# Substitutions in a minibinder against a DUF1841 protein

Our target is a bacterial DUF1841 domain-containing protein.

Target sequence: MDHYNPLHAPDPAEWLELDEQERIGLVADYHDEAGIDLPNVKVHATMHAIVENQIALGDETPVRLKARQLMAQGLDRHEAIHAIASVLIKHIYDITKKPQGVGDPNQGYYAALRRLNARKWLRSG

Starting minibinder sequence: QEKPLSEKQLEIALEALGKSDPISAKIYEEFKAERRESEAFKILVEAIKYFFNADEEELKKLFRN

This is the structural model for those sequences.
């Protein structure tokens, strides 16, 4: 895979064959070349790439369907990925501040994704 | 001024991320099995440290614009 553009879904098999640092590098390069000003490009690209991984895994996660829903609601694909990533990092942030005992953290992340919609994303931003 | 992240908090975050992302789970499991810090593992740890030390406004800006 020579180029990455978040507006177009990468081929799932090609994406998943890359090493994680390669995927992160592709995402970071896109944001740098586009002139997007970010407080931390490396951390942004890390989480952005993880959401792309979750999309590429297809039906193994609810994330591909959520991205399609957000786009149907008016977000472009890049915005949809960022909206999903914001939910993911909030979930991880909450766990680091308030470690939970027994439970499946995926239930919390996926539950929050069910509540995410384009109106909430645009209104929060 | 950055607050240190305890090893226990880091482990909890890595396990939580791995439950959310099977690929991240593989990276962490390989670290545990081989006791070797891959480049991918170091990147995940750096991201978690950033989240631990960021406030909610900084996290909000991470994916805006």
């Amino acid at each position: 895979m020579d180029h990455y553009n978040p507006l177009h879904a990468p081929d799932p098999a090609e994406w998943l064959e890359l090493d994680e640092q390669e995927r992160i590098g592709l995402v970071a390069d896109y944001h740098d070349e586009a002139g997007i000003d970010l407080p931390n490009v490396k951390v942004h690209a890390t989480m952005h790439a993880i959401v792309e991984n979750q999309i590429a895994l297809g039906d193994e996660t609810p994330v591909r369907l959520k991205a399609r829903q957000l786009m149907a609601q008016g977000l472009d694909r890049h915005e949809a990925i960022h909206a999903i990533a914001s939910v993911l990092i909030k979930h991880i942030y909450d766990i680091t501040k308030k470690p939970q005992g027994v439970g499946d953290p995926n239930q919390g992340y996926y539950a929050a994704l069910r509540r995410l919609n384009a109106r909430k994303w645009l209104r929060s931003g | 001024q950055e607050k240190p992240l305890s090893e226990k908090q880091l482990e909890i975050a890595l396990e939580a991320l791995g439950k959310s992302d099977p690929i991240s789970a593989k990276i962490y499991e390989e670290f545990k099995a081989e006791r070797r810090e891959s480049e991918a593992f170091k990147i995940l740890v750096e991201a978690i440290k950033y989240f631990f030390n960021a406030d909610e406004e900084e996290l909000k800006k991470l994916f805006r614009n």

Every structure and every effect on binding here is computed rather than measured, and reflects how a structure prediction model judges the interface.

## Round 1: E46Q

We begin with E46Q in the binder's third helix, which is predicted to leave binding about the same. The glutamate forms a salt bridge with target K42, whereas the neutral glutamine only grazes that lysine. The charge pair therefore looks dispensable. The starting design remains the incumbent, the best design so far and the basis for the next substitution.

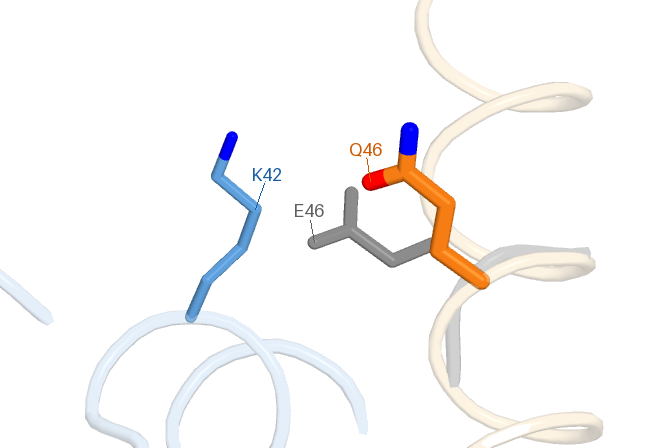
Binder E46Q beside target K42, with the old side chain gray, the new one orange and the target blue. Only one of the repeated predictions is pictured each time, with dashes for its possible hydrogen bonds; some don't hold up in repeat predictions, and the text doesn't count them.

## Round 2: S20F

S20F, at the end of helix 1, is computed to be neutral. The serine touches target Y109 and makes a backbone hydrogen bond with target Q54. Phenylalanine gives up that bond and spreads across target L88, N106, Y109 and Y110, while binder E56 loses its salt bridge to target K90. Gains and losses may cancel, and the serine stays.

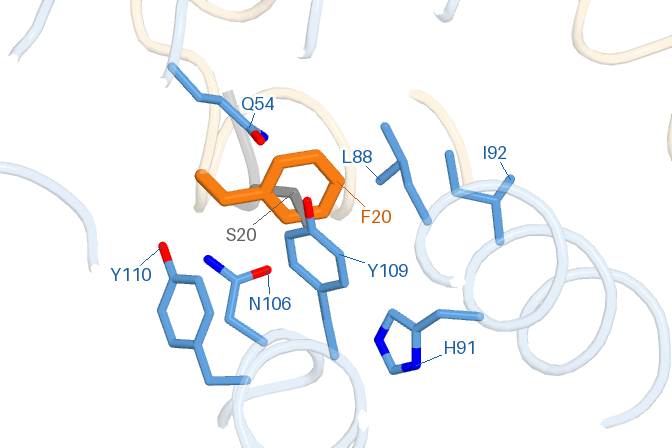
Binder S20F among target Q54, L88, N106, Y109 and Y110.

## Round 3: Q9N

With Q9N in helix 1, the modelled interaction hardly changes. Glutamine only brushes target T96, while the shorter asparagine rests against it and hydrogen-bonds to its backbone. So an added hydrogen bond need not pay off, perhaps because water serves these groups equally well. The incumbent stands.

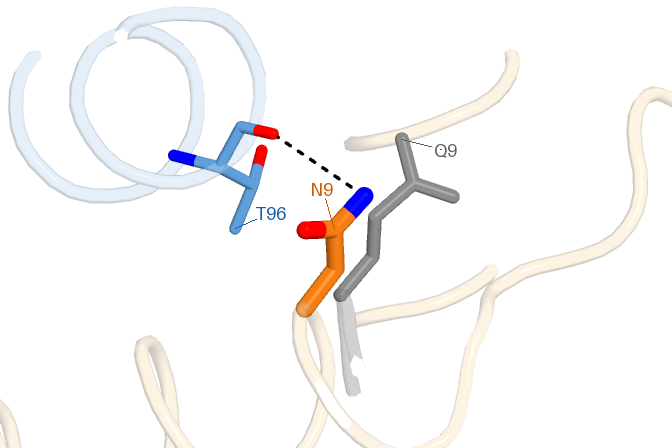
Binder Q9N next to target T96.

## Round 4: F63K/R64Y

Near the binder's C-terminus, F63K/R64Y is predicted to be harmless. Binder F63 nestles among target H44, M47, H82, A85 and I89, and binder R64 hydrogen-bonds to target S124 and the backbone of W121. Afterwards, the lysine scarcely reaches target G125 and the tyrosine has no lasting partner. The contacts don't explain why losing so much costs so little. Neither substitution is kept.

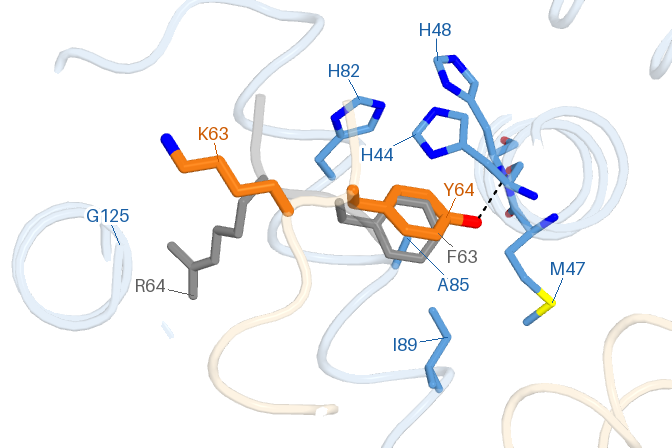
Binder F63K/R64Y with target H44, M47, H82, A85, I89 and G125.

## Round 5: I43L

I43L, in helix 3, is predicted to strengthen binding. Both isomers lie against target Q21 and I24, but leucine trades target T46 for K42. Elsewhere, binder D21 gains a hydrogen bond to target Q54. Leucine branches farther from the backbone and generally suits a helix better, which may help it settle here. This variant becomes the incumbent.

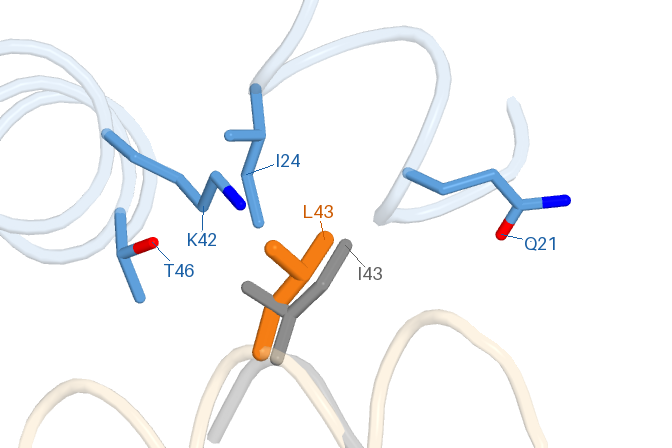
Binder I43L against target Q21, I24, K42 and T46.

## Round 6: K19P/R64K

The pair K19P/R64K is computed to be unfavorable. In the binder's tail, lysine keeps the arginine's hydrogen bonds to target W121 and S124. In helix 1, proline contacts target N106, where the old lysine only skimmed V102 and G103. Nearby, binder S20 and D21 lose hydrogen bonds to target Y110 and Q54. Proline may distort the end of the helix, although this round cannot separate the two substitutions. Both are dropped.

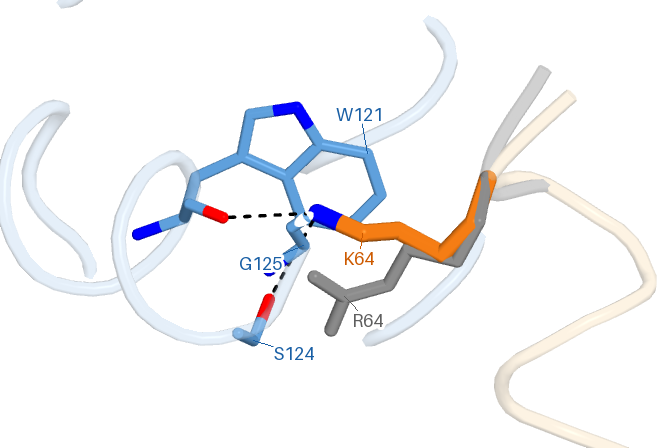
Binder R64K near target W121, S124 and G125.

## Round 7: F51I/L59V

F51I/L59V makes little difference to predicted binding. In helix 3, isoleucine keeps the phenylalanine's contacts with target I89 and I92, loses V43 and M47, and adds Y93. In helix 4, valine meets target I89 and Y93 just as leucine does. This hydrophobic patch seems to tolerate smaller nonpolar partners, but the incumbent is unchanged.

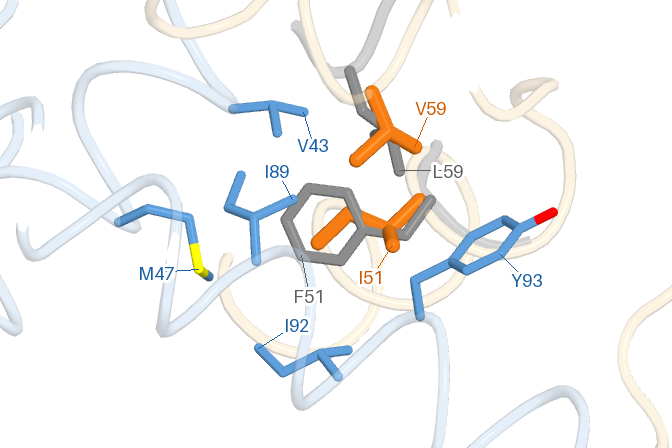
Binder F51I/L59V facing target V43, M47, I89, I92 and Y93.

## Round 8: K19I/F51Q

With K19I/F51Q, the modelled interaction gets weaker. Isoleucine replaces a loosely engaged lysine and reaches target P105 and N106. Glutamine stays beside target I89 and I92 but loses the ring's contacts with V43 and M47. Burying a polar amide among hydrophobic side chains is a plausible cost, though K19I could contribute too. Neither is carried forward.

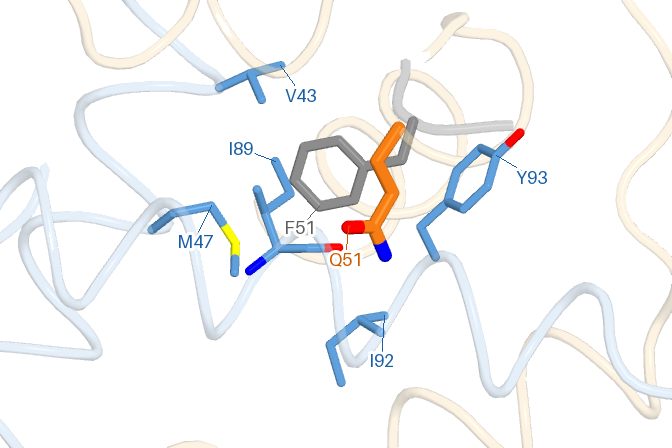
Binder F51Q amid target V43, M47, I89, I92 and Y93.

## Round 9: I12A/I23A

I12A/I23A is predicted to be helpful. In helix 1, alanine still touches target P99. In helix 2, isoleucine leans on target N53 and L57, whereas alanine makes only glancing contact with E20, R23 and N53. Binder D21 switches its hydrogen bond from target Q54 to N53, and binder Q9 meets target T96. Less bulk may let the binder seat differently, but we cannot credit either alanine alone. Both join the incumbent.

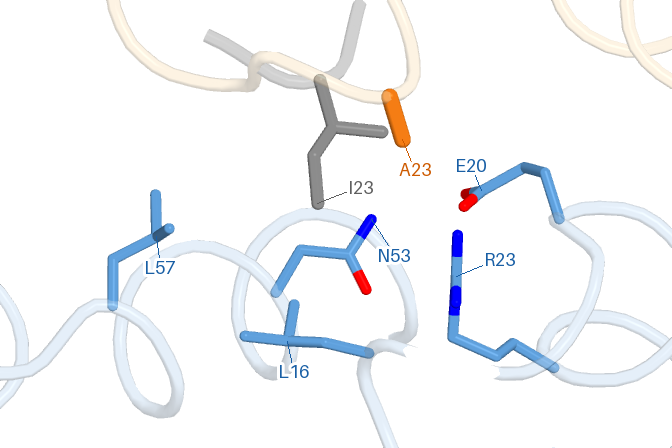
Binder I23A with target E20, R23, N53 and L57.

## Round 10: L44Q

Back in helix 3, L44Q is computed to be neither favorable nor unfavorable. Leucine is only just in reach of target T46 and I50, and glutamine is similarly distant from those residues and target E20. Such a marginal position apparently tolerates a polar group. The leucine stays.

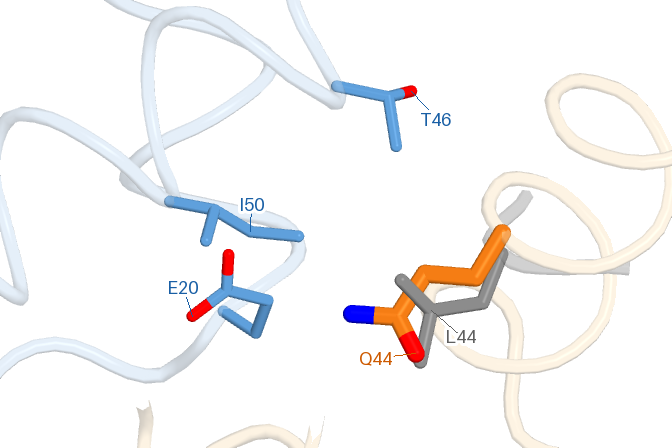
Binder L44Q near target E20, T46 and I50.

## Round 11: R64K

On its own, R64K is predicted to be harmless. Lysine retains the hydrogen bond to the backbone of target W121, loses the one to S124, and touches G125. This points toward proline as the trouble in round 6, although the incumbent has changed since then. With no gain, the arginine remains.

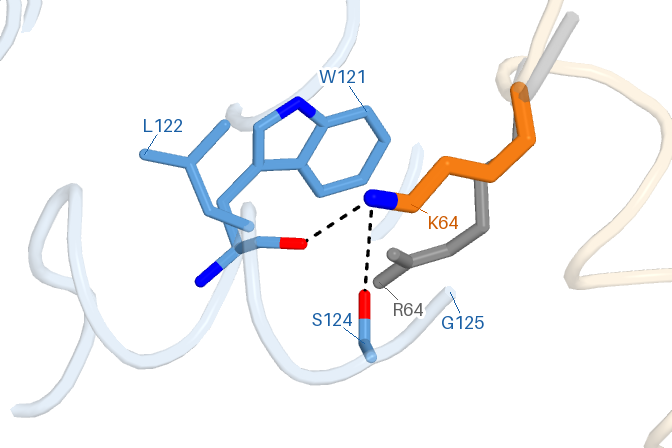
Binder R64K alongside target W121, L122, S124 and G125.

## Round 12: F63V

F63V, in helix 4, leaves the modelled interaction about as strong as before. Valine gives up the ring's contacts with target H44, M47, A85 and I89, keeps a backbone hydrogen bond with H82, and touches S86 and W121. As in round 4, this well-surrounded ring appears replaceable. The incumbent holds.

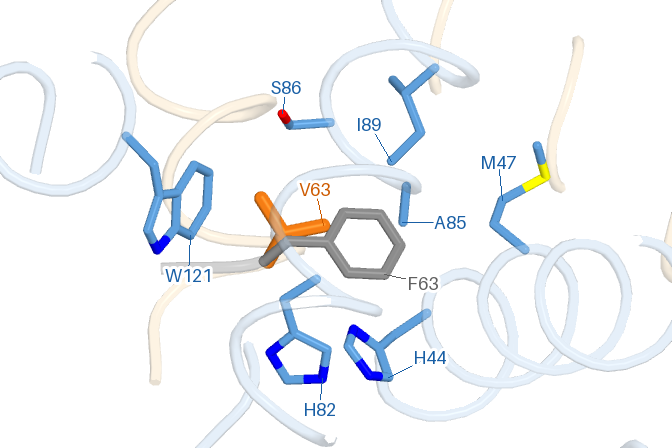
Binder F63V among target H44, M47, H82, A85, S86, I89 and W121.

## Round 13: F52Y

At the end of helix 3, F52Y is computed to be neutral. Either ring lies against target K97, with the backbone hydrogen bond to that residue intact, and tyrosine also meets target T96. The added hydroxyl seems to fit without contributing much, and it is not adopted.

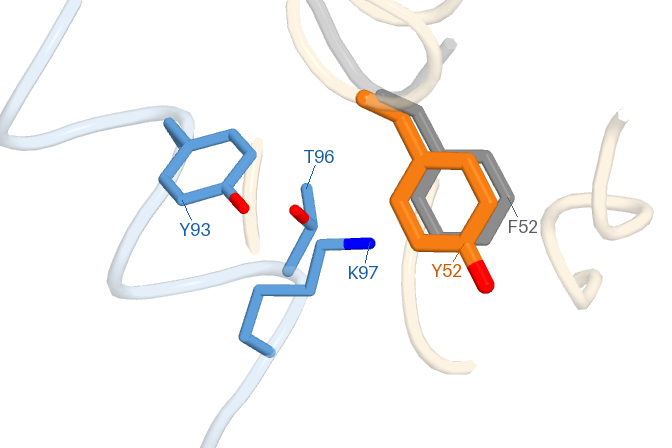
Binder F52Y beside target Y93, T96 and K97.

## Round 14: D21Y

D21Y, in the loop between helices 1 and 2, is predicted to weaken binding sharply. Aspartate sits against target I50 and hydrogen-bonds to N53, despite the nearby negative charge of target E20. Tyrosine removes that repulsion and touches E20 and N53, but loses both the hydrogen bond and the I50 contact. A compact hydrogen-bond acceptor probably suits this spot, and may also help shape the loop. The aspartate stays.

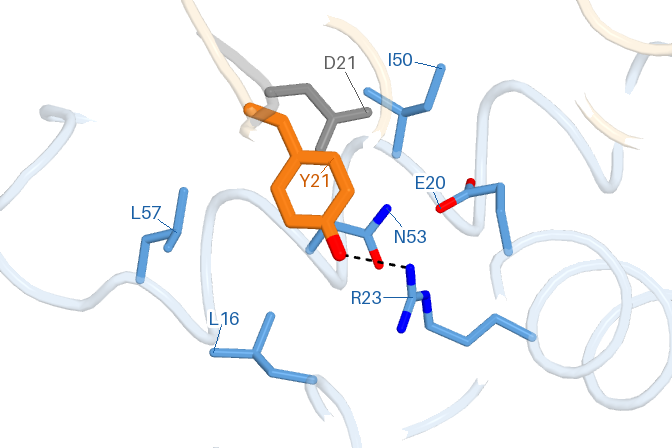
Binder D21Y with target E20, R23, I50, N53 and L57.

## Round 15: F51I

With F51I alone, the modelled interaction gets stronger. Isoleucine keeps target M47, I89 and I92 and exchanges V43 for Y93, suggesting that a branched aliphatic group fits this patch well. Recall that in round 7 it comes with L59V, lacks the M47 contact and brings no predicted gain. Either that valine or the alanines added since could account for the difference. F51I enters the incumbent.

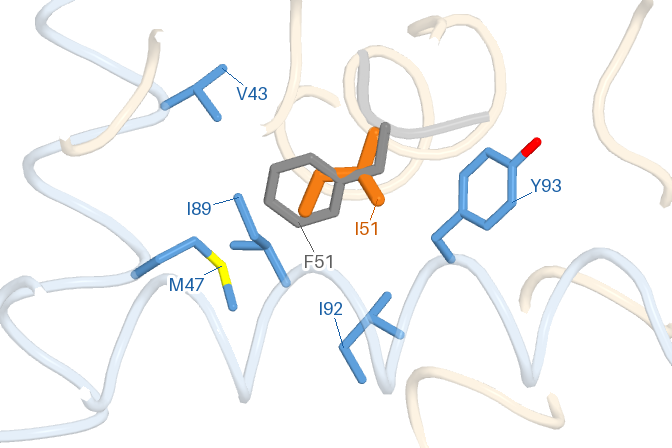
Binder F51I against target V43, M47, I89, I92 and Y93.

## Round 16: L43V/F63W

L43V/F63W is predicted to be very harmful. Valine loses the leucine's contact with target I24 and shifts to K42 and T46, while binder A23 and A40 lose touch with target E20. Tryptophan keeps most of the phenylalanine's neighbors, dropping target H48 and adding S86 and W121. A short, beta-branched residue at binder position 43 may fit poorly, consistent with round 5, but the larger ring could also be responsible. Neither is kept.

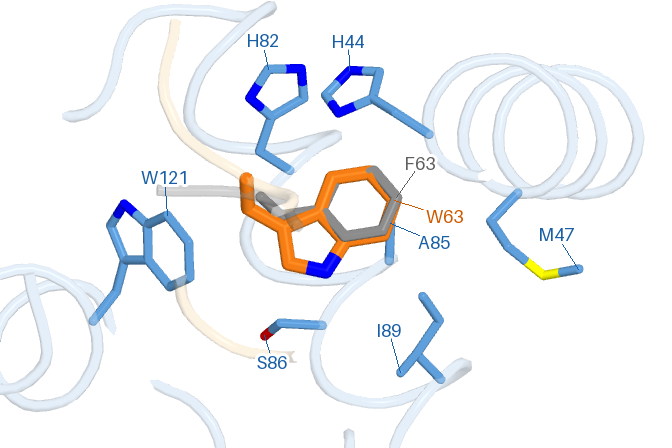
Binder F63W among target H44, M47, H82, A85, S86, I89 and W121.

## The design with I12A/I23A/I43L/F51I

The best design overall is the incumbent from round 15, carrying I12A/I23A/I43L/F51I. It is predicted to bind much more strongly than the start, and its interface is modelled with confidence.

Final sequence: QEKPLSEKQLEAALEALGKSDPASAKIYEEFKAERRESEAFKLLVEAIKYIFNADEEELKKLFRN

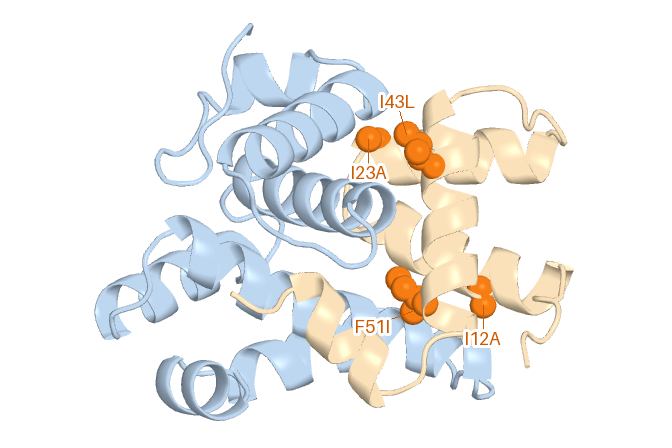
The whole final complex, with the target pale blue, the binder pale orange and the side chains that differ from the start as orange spheres.

So what does this target want from a binder? The predictions favor well-fitted aliphatic side chains on helix 3: leucine at position 43 against target I24, and isoleucine at 51 against target M47, I89, I92 and Y93. They favor aspartate at binder position 21, hydrogen-bonding to target N53, and alanines at 12 and 23, tested only together.

Binder positions 9, 20, 44, 46, 52, 63 and 64 each accept at least one alternative with little predicted effect, so extensive contact alone doesn't make a residue essential. Above all, the predictions argue against tyrosine at binder position 21 and the pairing of valine at 43 with tryptophan at 63. They also caution against proline at 19 and a polar side chain at 51, though each is seen only alongside another substitution.